Scientist: The target is a DUF2922 domain-containing protein from Petrotogaceae: MKRLRMKFYDPVEKKSKTISIDGVIDGLTQDDVEPVMEGLIGVLVPASSLVDEASIVETTTEEIFNLIEN

The starting nanobody, numbered sequentially along its chain, is: QVQLVESGGGLVQAGGSLKVSCAASGRREHNDLVAWFRQAPGKEREFVSGIDTIITMPYADSVKGRFTISRDNTKNTVSLQMDSLKPEDTAVYYCAAWQHSALHGTGFQKRYYWGQGTQVTVSS

Folding the sequences together gives this model.
Amino acid sequence: MKRLRMKFYDPVEKKSKTISIDGVIDGLTQDDVEPVMEGLIGVLVPASSLVDEASIVETTTEEIFNLIEN
Amino acid sequence: QVQLVESGGGLVQAGGSLKVSCAASGRREHNDLVAWFRQAPGKEREFVSGIDTIITMPYADSVKGRFTISRDNTKNTVSLQMDSLKPEDTAVYYCAAWQHSALHGTGFQKRYYWGQGTQVTVSS
């Protein structure tokens, strides 16, 4: 499962806020993500906020052994 | 200018379901990001969710698990399926499109363009 992590910086409050979306597709580009982030300014983060960064977070598990289950 | 028309509002009993839809028309339909907001009497407007062609935005905590936003590209509509409705879901539901300002024609500033709203009333 891939998670989109969108980070905003508010220079007025001098704080960052991150909003995450689960279940995103592969190959998201800046042009895909930036409009979504812009649409959240003044909605889920303060209106003074700036778009800072976005990243994809994916967790994987590698099974090293499984002695009881074939 | 983009024009947004909400439909599907009405009166429903608690526990029921309702689907509201937002149709977009106008000269500048390039931006696919559409969001749903709601405003209950005496309260500030609340973001519910949004969607573009690729990304579904987060749901408000108060509706998470009960509401589902979707897009039908063939009809150029965005819908909000509202299940397990509660009296506190009573509000005017607005759709809004995140688009460039048409005032100057340059497209450097974006803002939400709002529909007129559709009333959803959930009785106990």

Colleague: The structures and binding changes we discuss are what a computational model predicts, not experimental observations.

Scientist: What happens with leucine in place of the binder's Ile55, in CDR2?

Colleague: It is predicted to improve binding, and this variant becomes the current lead. Isoleucine rests against the target's Leu28, Val33 and Val36. Leucine keeps Leu28 and Val36, gives up Val33, and reaches Leu4 and Val24. Both side chains are hydrophobic and equal in size, but leucine branches farther from the backbone, which probably suits the shape of this nonpolar patch.

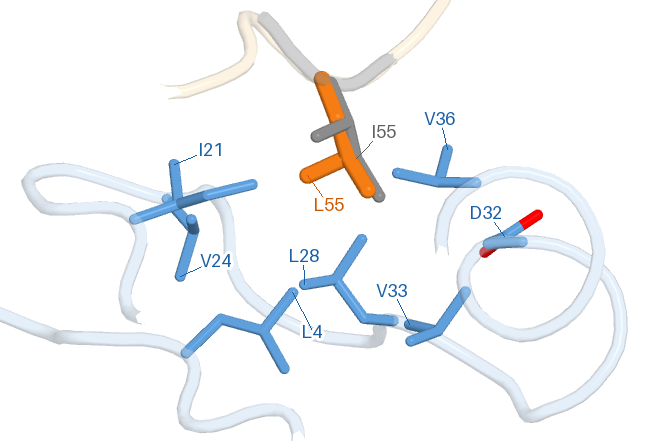
Leucine (orange) replaces the binder's Ile55 (gray), with target residues in blue, including Leu4, Val24, Leu28, Val33 and Val36. Dashes in these pictures mark polar contacts in a single prediction; a bond that most other predictions lack is treated as absent in the text.

Scientist: And glutamate in place of Trp98, in the binder's CDR3?

Colleague: That variant is far less likely to bind, by the model. Tryptophan lies against the target's helix at Glu38 and Gly39, whereas with glutamate no reliable binding arrangement emerges. Glycine has no side chain, so it leaves a flat spot that a broad ring can cover. Glutamate presumably loses that cover and also brings a negative charge close to Glu38.

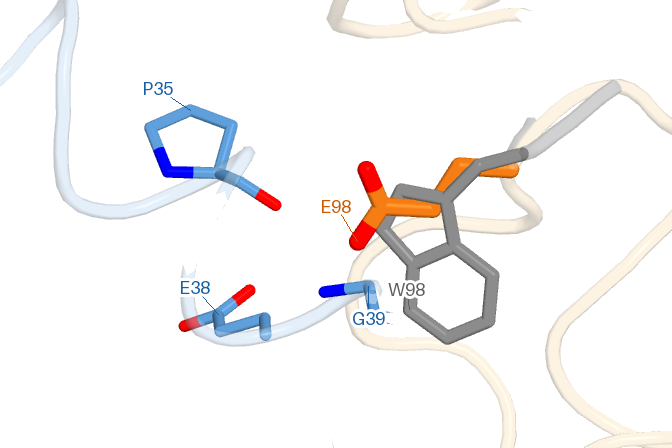
Glutamate replaces the binder's Trp98, shown with the target's Pro35, Glu38 and Gly39.

Scientist: What about proline in place of the binder's new Leu55?

Colleague: It ranks much worse than the current lead. Leucine's contacts with the target's Leu4, Val24, Leu28 and Val36 give way to a complex the model cannot settle. Proline is probably too short to span that patch, and its ring may force CDR2 into a different shape.

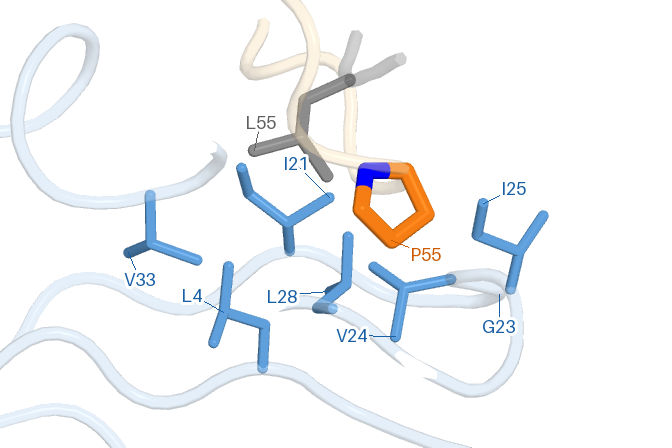
Proline replaces the binder's Leu55, overlaid on the earlier design's pose near the target's Leu4, Val24 and Leu28.

Scientist: Suppose CDR3 has methionine in place of Tyr112.

Colleague: That is expected to reduce affinity sharply. The binder's tyrosine hydrogen-bonds to the backbone of the target's Gly39 and sits against both Gly39 and Val43. With methionine, the binder's placement becomes uncertain. Methionine is hydrophobic, but it has neither a flat ring nor a side-chain hydrogen-bond donor, and either absence could matter here.

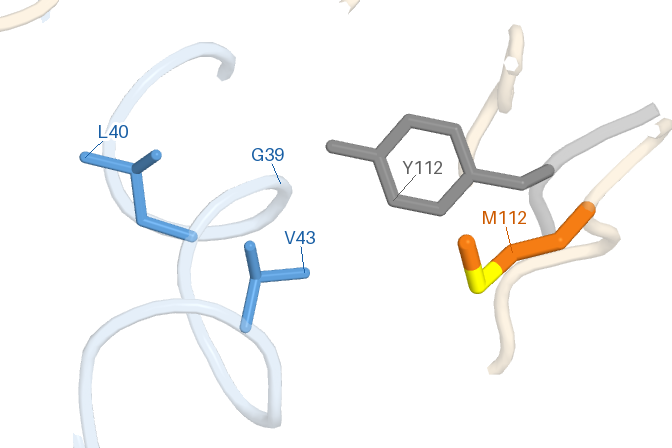
Methionine replaces the binder's Tyr112 beside the target's Gly39, Leu40 and Val43.

Scientist: How does glutamate in place of the binder's Asp52, in CDR2, fare?

Colleague: It is predicted to diminish binding greatly. Aspartate only grazes the target's Val36, and the glutamate variant has no dependable bound structure, so the contacts explain little. The charge is unchanged, but the extra carbon might push it toward that nonpolar valine or disturb the loop.

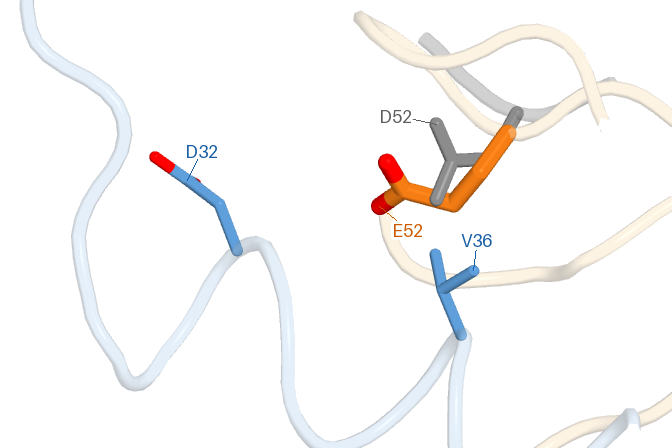
Glutamate replaces the binder's Asp52, shown with the target's Asp32 and Val36.

Scientist: In CDR1, what does valine in place of the binder's Leu33 do?

Colleague: The variant ranks far worse. Leucine makes only glancing contact with the target's Val36 and Gly39, yet with the shorter valine the model finds no convincing fit. Such light contact hardly accounts for the loss. Leucine may help support the neighboring binder loops.

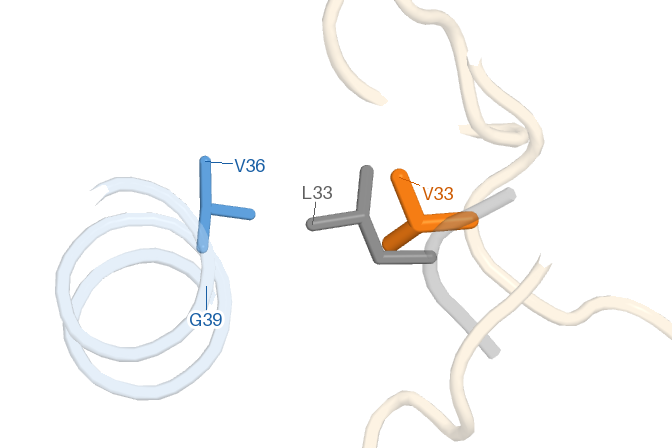
Valine replaces the binder's Leu33 opposite the target's Val36 and Gly39.

Scientist: And something larger, phenylalanine in place of Leu33?

Colleague: This too is predicted to impair binding severely. Leucine's light touch on the target's Val36 and Gly39 is not turned into firmer packing, and the bound position is instead left unresolved. A rigid ring may crowd the space beside the helix. Together with valine, this suggests that hydrophobicity alone is not enough here.

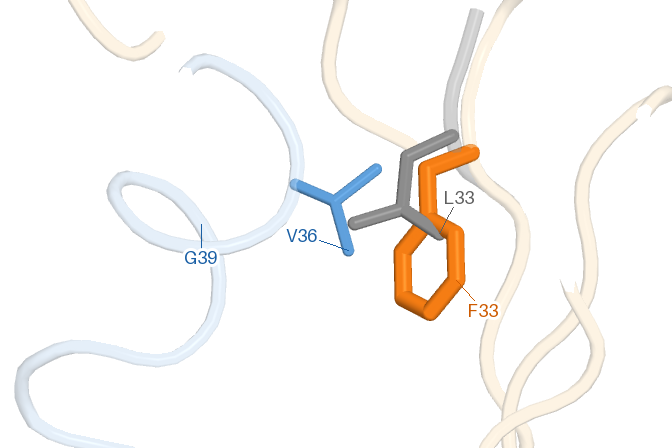
Phenylalanine replaces the binder's Leu33 near the target's Val36 and Gly39.

Scientist: What comes of tyrosine in place of Pro58, in the binder's CDR2?

Colleague: By the model, binding becomes much less likely. In the current lead, proline nestles against Ile19 and Ile21 on a target strand, while the tyrosine variant cannot be placed with confidence. Proline offers a compact nonpolar surface and restrains the backbone. Tyrosine probably sacrifices that restraint and adds more bulk than the spot accepts.

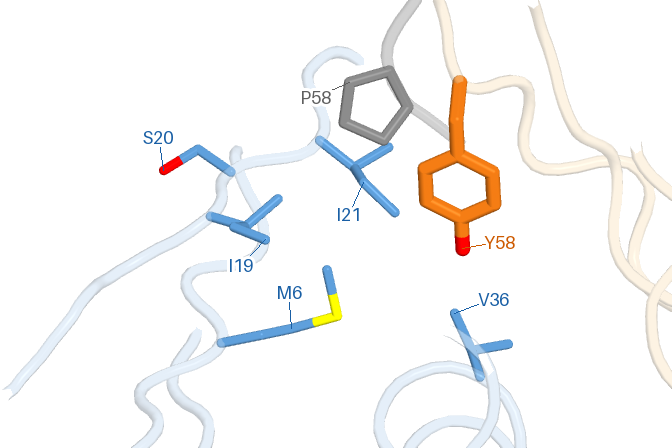
Tyrosine replaces the binder's Pro58, superimposed on the earlier design's pose by the target's Ile19, Ser20 and Ile21.

Scientist: How about glycine in place of the binder's Leu55?

Colleague: A large drop in affinity is expected. The side chain that meets the target's Leu4, Val24, Leu28 and Val36 is gone, and no trustworthy complex is predicted. Glycine likely leaves the hydrophobic patch uncovered while making the loop floppier.

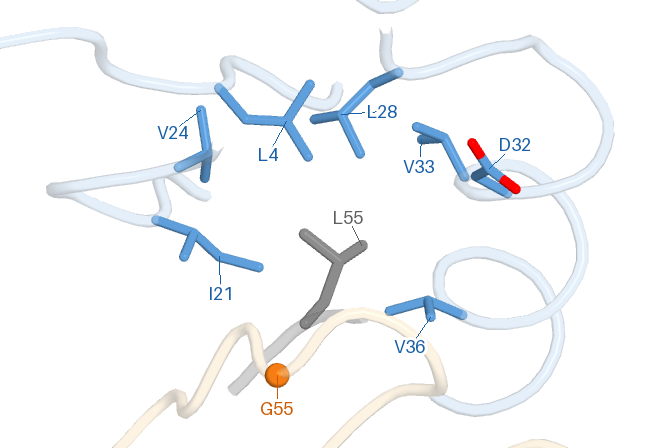
Glycine replaces the binder's Leu55, overlaid on the earlier design's pose near the target's Leu4, Val24, Leu28 and Val36.

Scientist: What if the binder has tryptophan in place of Leu33?

Colleague: It ranks far below the current lead. Where leucine brushes the target's Val36 and Gly39, tryptophan yields no clear binding arrangement. With one smaller and two larger replacements all faring badly, I infer a tight requirement for size and shape, though the contacts don't reveal its source.

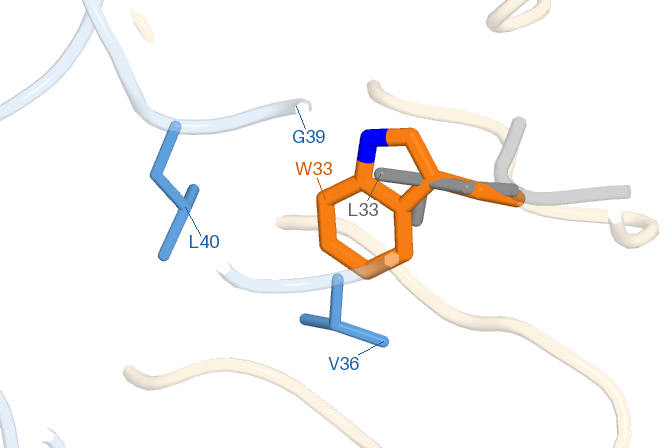
Tryptophan replaces the binder's Leu33, shown with the target's Val36, Gly39 and Leu40.

Scientist: And alanine in place of the binder's Thr56, in CDR2?

Colleague: That mutation is predicted to impair binding heavily. Threonine scarcely reaches the target's Ile21, yet with alanine the model is unsure where the binder sits. Direct contact doesn't explain this. Threonine may instead help shape the loop that presents its neighbors, Leu55 and Met57.

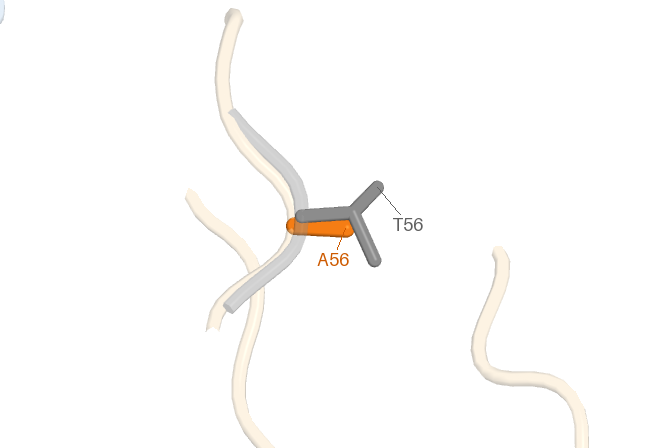
Alanine replaces the binder's Thr56, with no target residue close enough to be drawn.

Scientist: What does tryptophan in place of the binder's Tyr112 give?

Colleague: It is expected to enhance affinity, so the current lead now carries Trp112 along with Leu55. Like tyrosine, tryptophan lies on the target's Gly39 and hydrogen-bonds to its backbone, although the Val43 contact drops out in this structure. No new contact explains the gain. The broader ring may cover the glycine better, and the contrast with methionine suggests a preference for an aromatic that can donate a hydrogen bond.

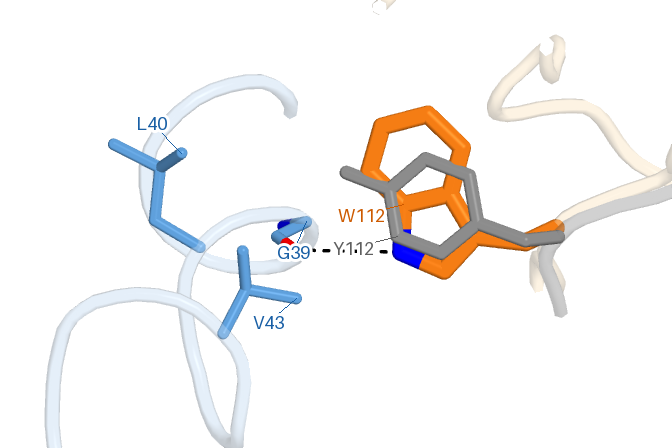
Tryptophan replaces the binder's Tyr112 next to the target's Gly39, Leu40 and Val43.

Scientist: How does valine in place of the binder's Thr56 compare?

Colleague: It ranks about the same, so the current lead keeps threonine. Either residue just skims the target's Ile21. Valine has nearly threonine's shape, branching right next to the backbone, but lacks its hydroxyl. Since alanine fares so poorly, that branched shape seems to matter more than the hydroxyl does.

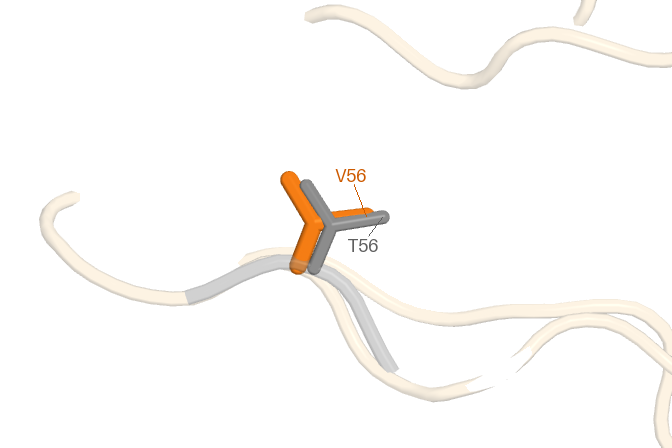
Valine replaces the binder's Thr56, with no target residue near enough to appear.

Scientist: What about glutamine in place of the binder's Leu55?

Colleague: The model makes that variant far less likely to bind. In the current lead, leucine sits among the target's Leu4, Ile21, Val24 and Leu28, and with glutamine no credible fit is found. Glutamine has the reach, but its polar amide would probably lose contact with water and find few hydrogen-bond partners among those side chains.

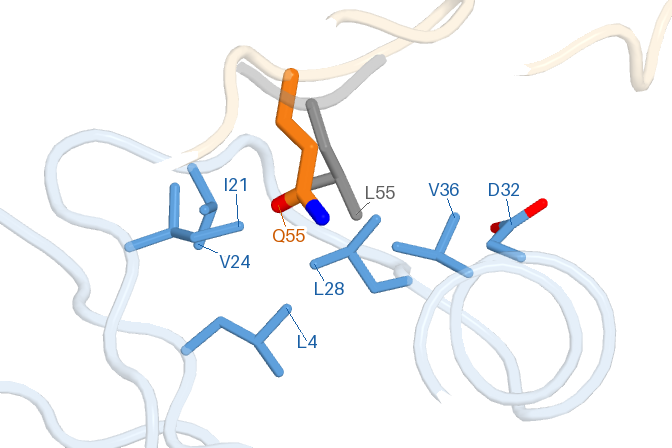
Glutamine replaces the binder's Leu55, laid onto the earlier design's pose by the target's Leu4, Ile21, Val24 and Leu28.

Scientist: And asparagine in place of the binder's Trp98?

Colleague: It is predicted to diminish binding substantially. Tryptophan here hydrogen-bonds to the backbone of the target's Pro35 and covers Glu38 and Gly39, while asparagine merely grazes Gly39. Elsewhere in the binder, Trp112 loses both its hydrogen bond and its packing with Gly39, and the framework's Phe47 leaves the target's Leu40. The binder's His100 gains contact with Pro35, evidently too little to compensate. Asparagine is neutral, so charge repulsion cannot explain both mutations at this position. Loss of the large ring is the likelier shared cause.

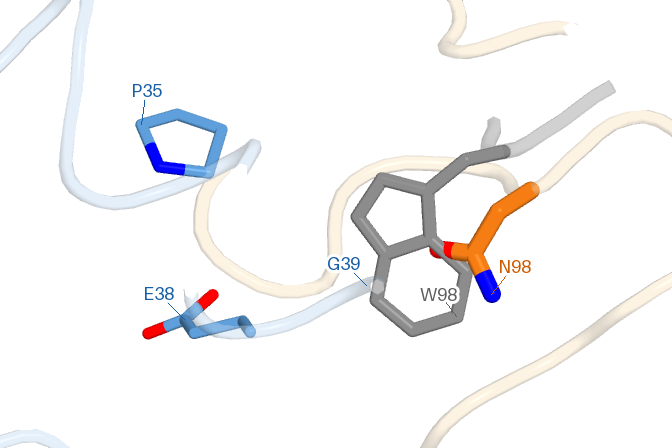
Asparagine replaces the binder's Trp98 alongside the target's Pro35, Glu38 and Gly39.

Scientist: What happens with leucine in place of Met57, in the binder's CDR2?

Colleague: That is predicted to boost binding, and the variant becomes the current lead. Methionine touches the target's Ile21, Val36 and Leu40, and leucine retains just the helix residues Val36 and Leu40. The binder's Phe47 loses Leu40, but in CDR3 His100 now meets the target's Pro35, and Lys110 rests against Glu38 and forms a salt bridge with it. The more compact leucine may let the binder settle differently on the helix. The salt bridge could contribute, since the His100 and Phe47 changes also appear with asparagine at position 98.

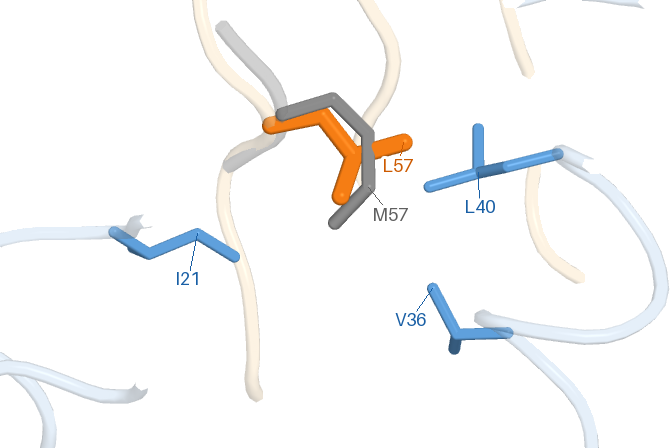
Leucine replaces the binder's Met57 near the target's Ile21, Val36 and Leu40.

Scientist: Which design comes out best overall?

Colleague: The one combining Leu55, Leu57 and Trp112. It ranks far better than the starting nanobody, and its interface is predicted with confidence. Its sequence is: QVQLVESGGGLVQAGGSLKVSCAASGRREHNDLVAWFRQAPGKEREFVSGIDTILTLPYADSVKGRFTISRDNTKNTVSLQMDSLKPEDTAVYYCAAWQHSALHGTGFQKRWYWGQGTQVTVSS

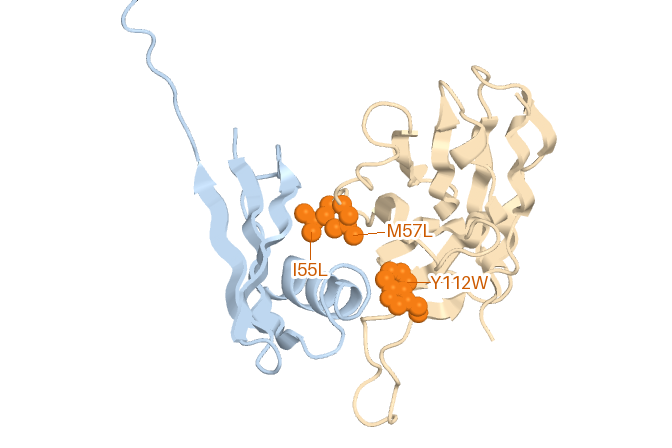
The final complex shows the target in pale blue and the binder in pale orange, with side chains that differ from the start as orange spheres.

Scientist: So what does this target want from a binder?

Colleague: The predictions favor nonpolar side chains of the right shape in CDR2. The binder's Leu55 covers the target's Leu4, Ile21, Leu28 and Val36, Leu57 meets Val36 and Leu40, and Pro58 lies against Ile19 and Ile21. Beside them, the binder's Ile54 contacts the target's Ile25 and Asp32. From the framework, Phe37 and Phe47 cover the target's Val43, with Phe47 also reaching Leu44.

In CDR3, they favor large aromatics that can donate hydrogen bonds. Trp98 and Trp112 both lie on the target's Gly39 and bond to the backbone at Pro35 and Gly39, respectively. The binder's His100 adds packing on Pro35, and Lys110 pairs with Glu38.

They argue against proline, glycine or glutamine at binder position 55, smaller polar or acidic residues at 98, methionine at 112 and tyrosine at 58. Light contact is no sign that a position is free to change, either: the predictions favor keeping the binder's Leu33 and Asp52, and a branched threonine or valine at 56.